# Shaping an antibody against a Longimonas polyhydroxyalkanoic acid system protein

The surface we are looking at is largely greasy: methionines and helical leucines, bordered by a glycine-rich loop and a few polar side chains. It belongs to a polyhydroxyalkanoic acid system protein from Longimonas, and an antibody Fv covers it. Every structure and every change in binding you will meet comes from computation, not experiment.

The target: MSTINLSQSHSMGTSGARTAVEKVADQLKQKLGADYHWEDDTLKFDGGGASGTIDVQPEEVRVEIELGMLLSAMKGTVKKQAQGYLDQYLK

The starting Fv: VH: QVQLQQSGAELVRAGSSVKMSCKASGYTFKYSSDNWVKQRPGQGLEWIGYIDTEDGSPSYNEKFKGKTTLTVDRSSSTAYMQLRSLTSEDAAVYFCARIELRDIWEIRTQKTSWGQGTTLTVSS VL: DIQMTQTTSSLSASLGDRVTISCRASQDVSNFLNWYQQKPDGTVKLLIYYASSLQSGVPSRFSGSGSGTDYSLTISNLEHEDIATYFCQQVASRKATFGGGTKLEIK

Structure prediction before any mutation:
Amino acid sequence: MSTINLSQSHSMGTSGARTAVEKVADQLKQKLGADYHWEDDTLKFDGGGASGTIDVQPEEVRVEIELGMLLSAMKGTVKKQAQGYLDQYLK
Amino acid sequence: QVQLQQSGAELVRAGSSVKMSCKASGYTFKYSSDNWVKQRPGQGLEWIGYIDTEDGSPSYNEKFKGKTTLTVDRSSSTAYMQLRSLTSEDAAVYFCARIELRDIWEIRTQKTSWGQGTTLTVSS
Amino acid sequence: DIQMTQTTSSLSASLGDRVTISCRASQDVSNFLNWYQQKPDGTVKLLIYYASSLQSGVPSRFSGSGSGTDYSLTISNLEHEDIATYFCQQVASRKATFGGGTKLEIK
Repeated sequence: MSTINLSQSHSMGTSGARTAVEKVADQLKQKLGADYHWEDDTLKFDGGGASGTIDVQPEEVRVEIELGMLLSAMKGTVKKQAQGYLDQYLK
Repeated sequence: QVQLQQSGAELVRAGSSVKMSCKASGYTFKYSSDNWVKQRPGQGLEWIGYIDTEDGSPSYNEKFKGKTTLTVDRSSSTAYMQLRSLTSEDAAVYFCARIELRDIWEIRTQKTSWGQGTTLTVSS
Repeated sequence: DIQMTQTTSSLSASLGDRVTISCRASQDVSNFLNWYQQKPDGTVKLLIYYASSLQSGVPSRFSGSGSGTDYSLTISNLEHEDIATYFCQQVASRKATFGGGTKLEIK
């Protein structure tokens, strides 16, 4: 199983959370070469080694990540690091 | 550079179990996994599974689920693979390989080191 | 599963030659493709990762190329130590798979 699911509460409203999520997505673009785009309040990303969605709701962000072989082998660490980014950018 | 030293050749009776080891030494990056590969005589390579060296979480190729158990002992920097209910189809060379990343998000700049292999012979 | 095909199982060449070994995937692997060398004594090492990136310590006479479903390993200025079997591997999907290998012999 190579799917990671995370959620994080926030009090930023949908607009504030979209801004924070876009900062996370920009980090993924720089580090993995991942492209992203918005579909309504859901950010979709694809970096070849990982892909997924970030669904922005008024008080919560939900993240789903599909991992290729390289990151799947370190899935627990990937999950921990991704949660750390959510903690950093969502308040 | 990490070096991987695998345990010696094994001759084991069909129906029994075997546990082989892969000891890491030298400098290693913080993020790594130990991967196991099977090579039957005269054949190619087949991925068995991998284990996260930090939390010991294994993942298996479905073909080997039930046949294999992967573990790590962090205190000795040693990974283990156990094979159970041995048959002649299990006779092979088994490799461990460590994939390392400096940053979990920089998968394009990986390092991979291989052990020398452990030969398993199964007797009837 | 993604099937990896190396149609040439055995290849003969002379010292100093340039050889190219091909690998085809059954579907797009987006450059998540590795090349390995297995020496006659059985030892294995990574040569190329991400289709074209050279592993540290590997001689520059090795290079990788390709995209999509078609990939190649090129060895220039063959040396005796290059006698080996060469495997491709895709790491794009959760279940990595290997090509069948191409054995290189030097006349």

Numbering runs sequentially along each chain, without an antibody scheme. Binder residues carry VH or VL; all others belong to the target.

At the outset, VH Ile104, Trp105 and Ile107 in CDR-H3 cover a patch including Leu28, Leu32, Leu71 and Val78, while CDR-L3 lies along Met69. Each step is compared with the current lead, initially this design.

## VH S32K

We begin with VH S32K, in CDR-H1, which is predicted to be neutral. The serine only grazes Met74, and lysine merely brushes Ala73 as well. Its charge finds no partner, and we keep the starting design.

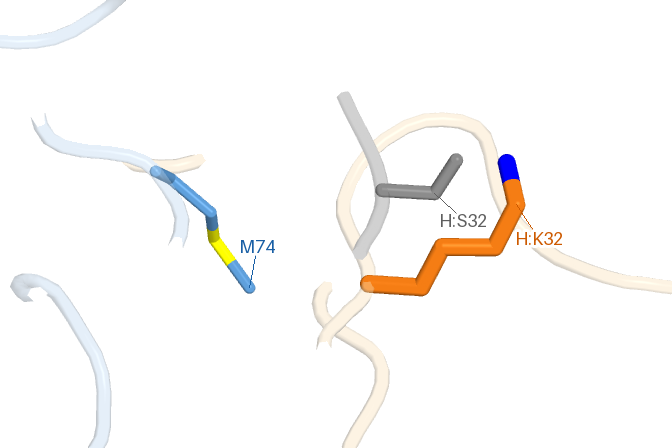
VH S32K beside Met74, with the old side chain gray, the new one orange and target residues blue. Here and below, any dashes link polar atoms that lie close in one sampled model; only those that persist from model to model count as bonds in the text.

## VH L101V and VL S93T

Pairing VH L101V with VL S93T also has no appreciable predicted effect. The shorter valine in CDR-H3 still reaches Met74. In CDR-L3, VL Thr93 retains the hydrogen bond to Met69, which joins two backbones and so probably asks little of the side chain. Neither is retained.

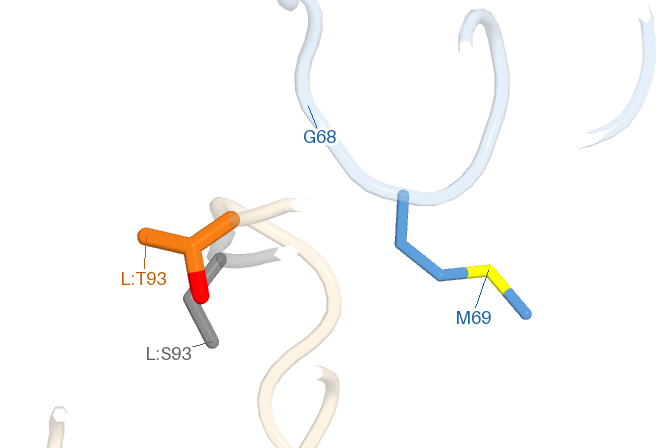
VL S93T near Gly68 and Met69.

## VH D55T

For VH D55T, in CDR-H2, the prediction is neutral. Threonine settles against Gly76, which aspartate hardly reaches. A glycine offers little surface to bury, perhaps too little to matter, and the current lead stands.

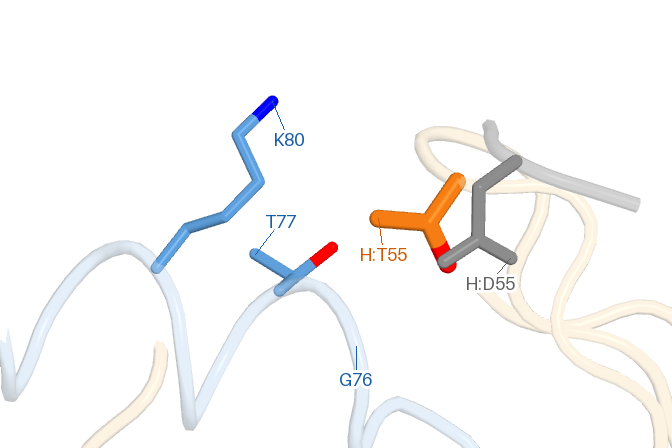
VH D55T with Gly76, Thr77 and Lys80.

## VH Y31F, L101W and I107V

Together, VH Y31F, L101W and I107V are predicted to be deleterious, and we discard them. No reliable binding arrangement emerges, so we can read only the old contacts. VH Tyr31 leans on Thr77 and hydrogen-bonds to Gln81, VH Leu101 meets Met74, and VH Ile107 covers Leu32 and Leu71. The missing hydroxyl, the added bulk or the shortened side chain could each be responsible.

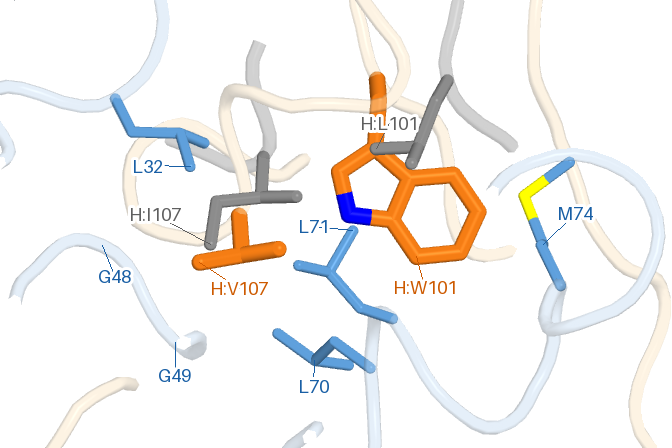
VH L101W and I107V among Leu32, Gly48, Gly49, Leu70, Leu71 and Met74.

## VH Y31S, Y50W and I99T

Next come VH Y31S, Y50W and I99T, with a deleterious predicted effect. Again the Fv cannot be placed with confidence. The substitutions remove the ring beside Thr77, enlarge the CDR-H2 ring against Ser72 and Ala73, and put a polar group where CDR-H3 meets Met69 and Leu70. We cannot separate their effects, and none goes forward.

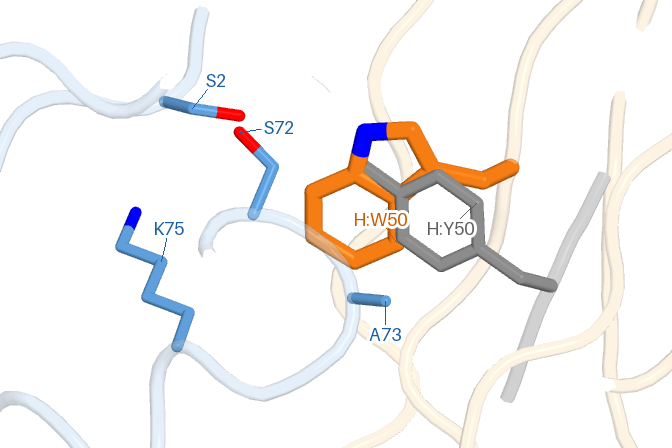
VH Y50W with Ser2, Ser72, Ala73 and Lys75.

## VH S33I, D52S and I99P

The combination of VH S33I, D52S and I99P is predicted to be neutral. In CDR-H1, VH Ile33 keeps the serine's contact with Ala73 and trades Met74 for Met69 and Leu70. VH Pro99 holds Leu70 but releases Met69, while VH Ser52, in CDR-H2, only skims Ala73. With neighbouring contacts shifting too, gains and losses may cancel. The current lead is unchanged.

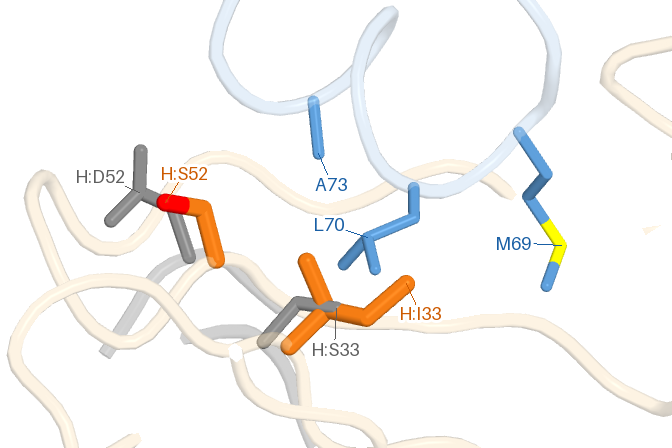
VH S33I and D52S near Met69, Leu70 and Ala73, with the old binder superimposed on the new pose.

## VH D52E and VL S93E

With VH D52E and VL S93E, the predicted outcome is again neutral. The longer VH Glu52 turns glancing contacts into packing against Met74 and hydrogen bonds to Thr77 and the Gly76 backbone. VL Glu93 preserves the backbone bond to Met69. Pulling a carboxylate out of water may cost what the new bonds earn. We leave both behind.

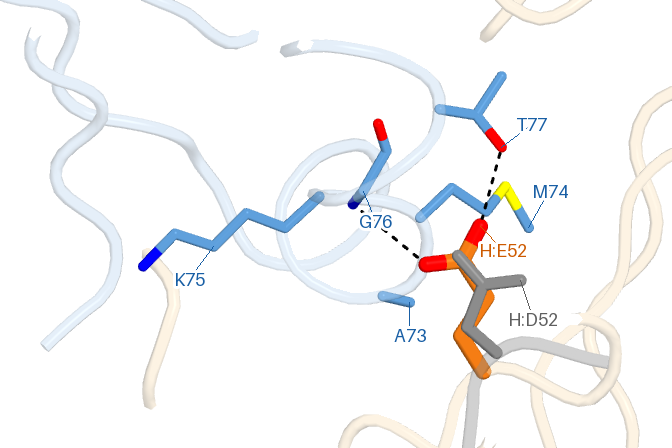
VH D52E beside the stretch from Ala73 to Thr77.

## VL R94W

VL R94W, in CDR-L3, is predicted to be beneficial. Arginine rests against Ser2; tryptophan covers Met1 too, and elsewhere VH Trp105 picks up Leu71. A broad, uncharged ring plausibly suits the methionine better than a charged tip does. This becomes the current lead.

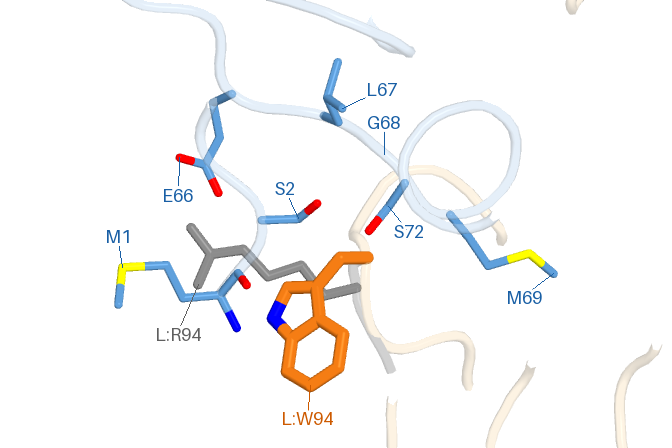
VL R94W with Met1, Ser2, Glu66 through Met69, and Ser72.

## VH Y31T, S32A and D103I

Introducing VH Y31T, S32A and D103I is predicted to be deleterious. VH Thr31 keeps Thr77 but loses the bond to Gln81, and VH Ala32 stays marginal to Met74. In CDR-H3, VH Asp103 forms a salt bridge with Lys31, whereas isoleucine makes no lasting contact. VH Ile104 and Ile107 also give up some packing. The lost charge pair is a reasonable suspect, though it is not isolated. We drop all three.

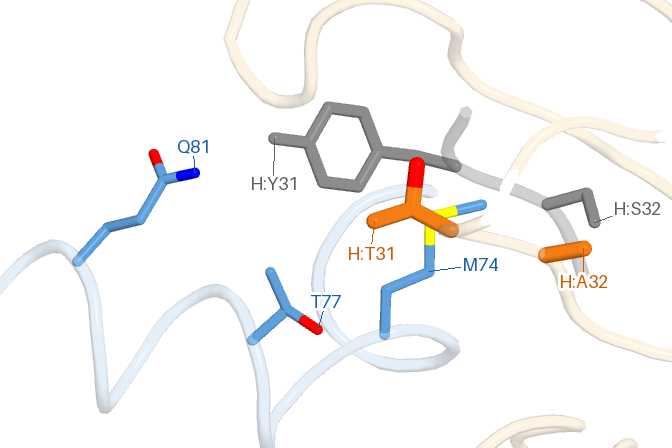
VH Y31T and S32A near Met74, Thr77 and Gln81.

## VH Y31F, VH R108I and VL A96L

For VH Y31F, VH R108I and VL A96L, the prediction is strongly deleterious, and no trustworthy pose remains. In the current lead, VH Tyr31 bonds to Gln81, VH Arg108 of CDR-H3 hovers by Lys31 through Gly33, and VL Ala96 of CDR-L3 sits against Met69. Leucine might crowd that methionine, but the other substitutions could equally contribute. The set is rejected.

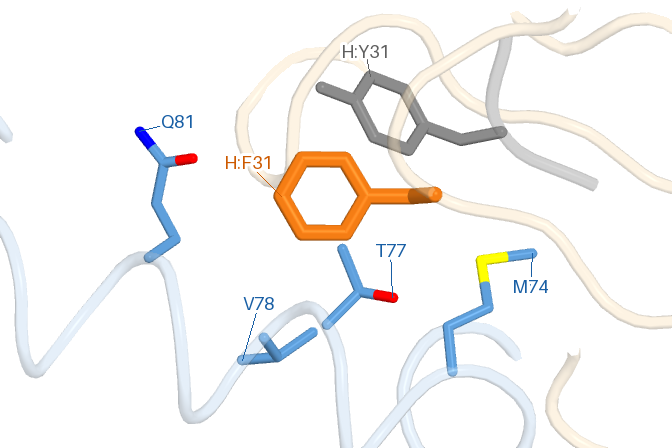
VH Y31F with Met74, Thr77, Val78 and Gln81.

## VL W94L

Returning to CDR-L3, VL W94L is predicted to be deleterious. Leucine reaches Met1 but loses Ser2, and among other shifts, VH Tyr50 loses a hydrogen bond to Ser72 and VH Trp105 leaves Leu71. Hydrophobicity alone seems insufficient: tryptophan spans both terminal residues, while arginine and leucine each manage one. Tryptophan stays.

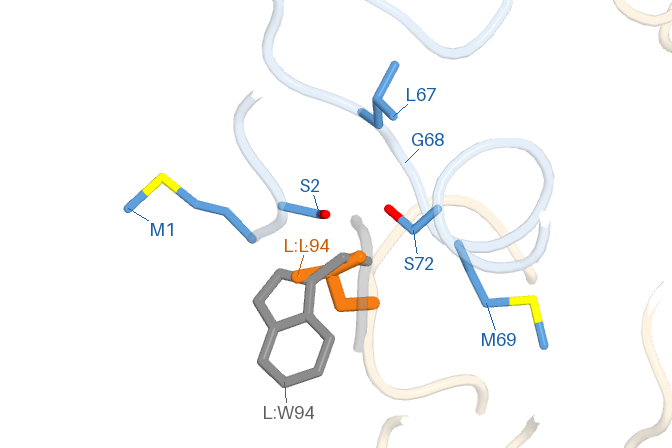
VL W94L with Met1, Ser2, Leu67 through Met69, and Ser72.

## VL S30Y and N31K

In CDR-L1, VL S30Y and N31K bring a beneficial prediction. Tyrosine lies against Gly48, which serine scarcely reaches; glycine leaves its backbone open to a flat ring. VL residue 31 has no persistent target contact before or after. Meanwhile VH Arg108 engages Leu32 and the backbones of Gln30 and Lys31. Tyrosine is the more obvious contributor, but the pair is tested together, and both enter the current lead.

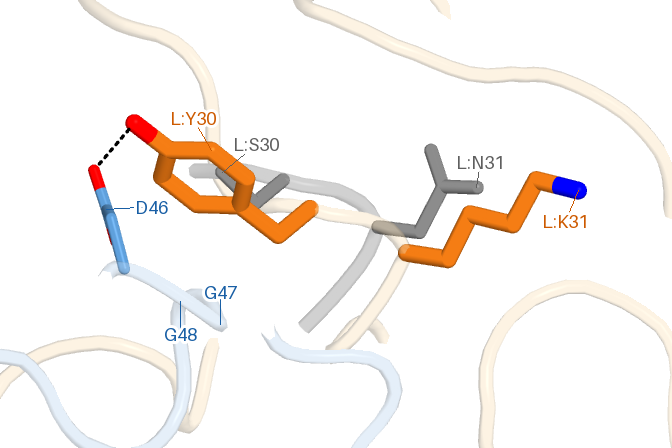
VL S30Y and N31K beside Asp46, Gly47 and Gly48.

## VH F29L, D52L and L101I

VH F29L, D52L and L101I are jointly predicted to be beneficial. Position 29, in CDR-H1, stays clear of the target. VH Leu52 rests on Ser72 and Ala73, where the aspartate had met Met74, and VH Ile101 adds Leu70 to its Met74 contact. VH Tyr31 now covers Ala73 and Met74, switching its hydrogen bond from Gln81 to Thr77. A better nonpolar fit may explain the gain, though no single substitution can claim it. All three carry forward.

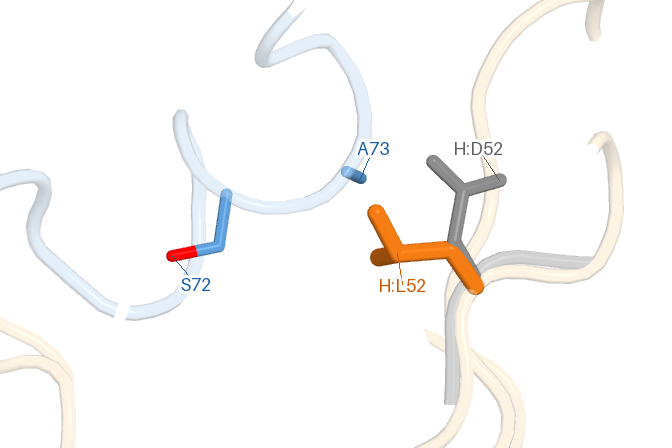
VH D52L beside Ser72 and Ala73, with the old binder superimposed on the new pose.

## VH R108G

On its own, VH R108G is predicted to be deleterious. Arginine hydrogen-bonds to the Lys31 backbone and lays its stem against Leu32. Glycine does neither and may also loosen CDR-H3. This edge of the interface appears to matter, so we keep arginine.

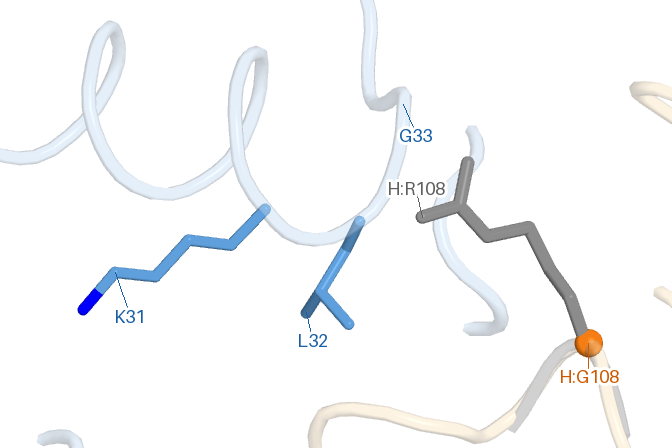
VH R108G with Lys31, Leu32 and Gly33.

## VH Y50W

Now tested alone, VH Y50W is predicted to be neutral. Tryptophan stays against Ser72 but gives up tyrosine's hydrogen bonds to Ser2 and Ser72. Those bonds seem dispensable in this background, or offset by the larger ring. Tyrosine remains.

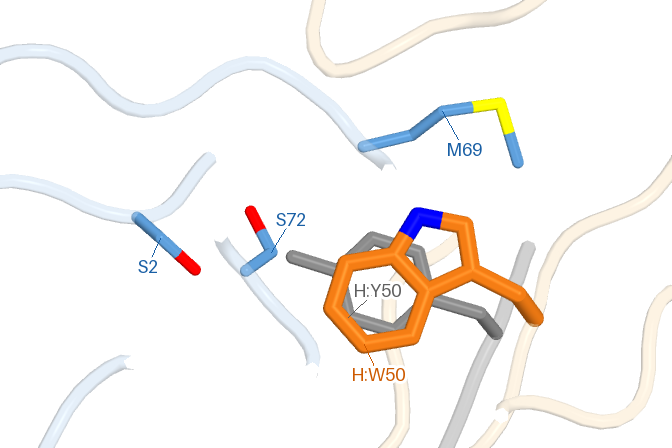
VH Y50W near Ser2, Met69 and Ser72.

## VH S33M

A neutral prediction follows VH S33M. Serine by now only brushes Ala73, while methionine presses against both Ala73 and Met69. Elsewhere, VH Ser59 loses its bond to the Met1 backbone, possibly cancelling the extra packing. We stay with serine.

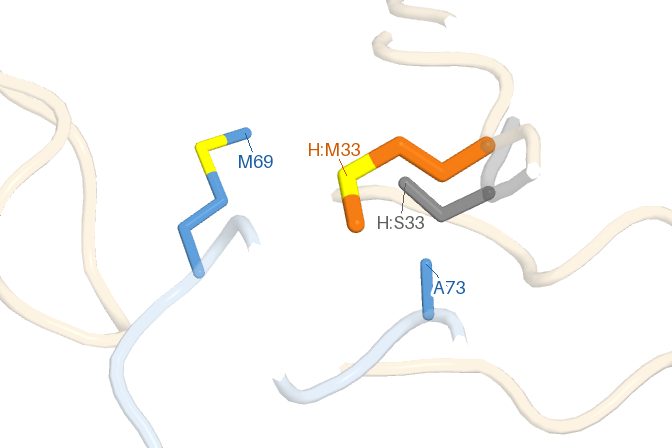
VH S33M beside Met69 and Ala73.

## VL A92K

VL A92K, in CDR-L3, is predicted to be beneficial. Alanine makes only fleeting contact with Gly68 and Met69, but lysine reaches out to form a salt bridge with Asp46. VH Tyr50 also gains Met69. Unlike the lysine tried at VH 32, this one has an opposite charge to meet, which likely explains the gain. It joins the current lead.

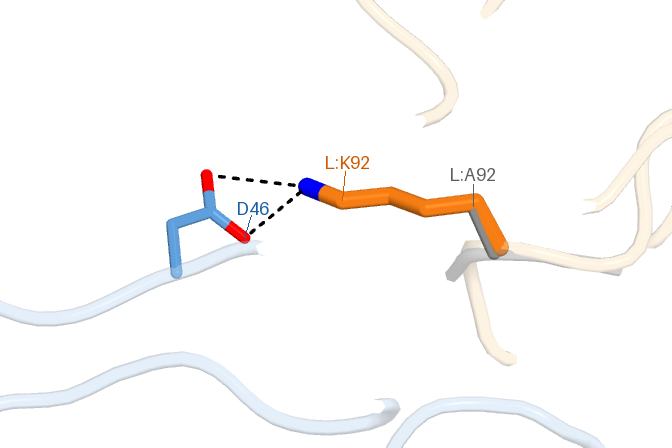
VL A92K and Asp46.

## VH Y31I

For VH Y31I, the predicted effect is neutral. Isoleucine keeps Ala73 and Met74 without the hydrogen bond to Thr77, and CDR-H3 contacts rearrange. So tyrosine is not essential in this background, and we should be cautious about blaming position 31 for the earlier deleterious combinations. The current lead keeps tyrosine.

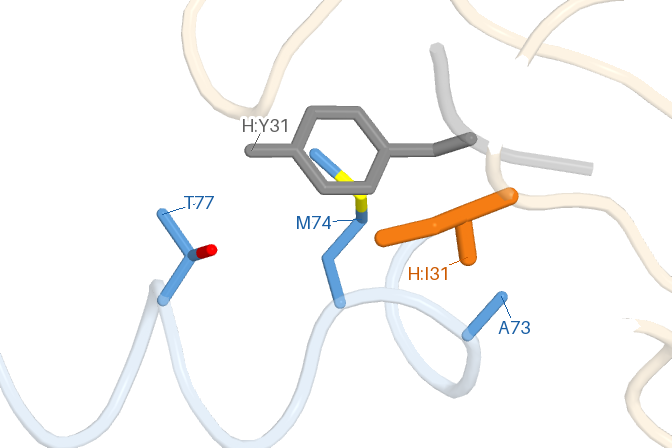
VH Y31I with Ala73, Met74 and Thr77.

## What this surface asks of a binder

The best design carries VH F29L, D52L and L101I, with VL S30Y, N31K, A92K and R94W. It is a large predicted improvement on the start, and its interface is modelled with confidence.

Its sequence: VH: QVQLQQSGAELVRAGSSVKMSCKASGYTLKYSSDNWVKQRPGQGLEWIGYILTEDGSPSYNEKFKGKTTLTVDRSSSTAYMQLRSLTSEDAAVYFCARIEIRDIWEIRTQKTSWGQGTTLTVSS VL: DIQMTQTTSSLSASLGDRVTISCRASQDVYKFLNWYQQKPDGTVKLLIYYASSLQSGVPSRFSGSGSGTDYSLTISNLEHEDIATYFCQQVKSWKATFGGGTKLEIK

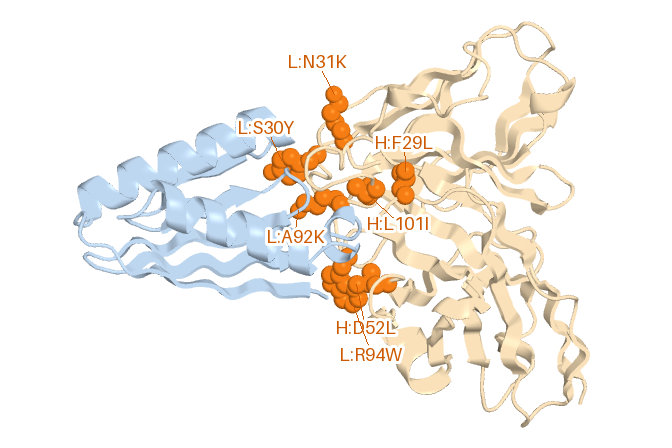
The whole final complex, with the target pale blue, the binder pale orange and side chains that differ from the start as orange spheres.

The predictions favor a nonpolar centre. VH Ile101, Ile104, Trp105 and Ile107 cover the target's leucines, Met74, Val78 and Tyr85, while VL Val91 and Ala96 meet Met69. The backbone bond from VL 93 to Met69 survives with serine, threonine or glutamate.

Around that centre, the clearest preferences are a broad aromatic at VL 94 over Met1, a positive charge at VL 92 facing Asp46, and arginine at VH 108 beside Lys31 and Leu32. A ring at VL 30 along the glycine loop and leucine at VH 52 are favored only as parts of combinations. VH 31 and 50 each tolerate an alternative that keeps much of the packing without the hydrogen bonds.

What should we avoid? The predictions discourage shrinking VL 94 or stripping VH 108 and, less certainly, removing the acid at VH 103 or altering several central contacts at once. Extra contacts alone, as at VH 33 and 55, bring no predicted advantage.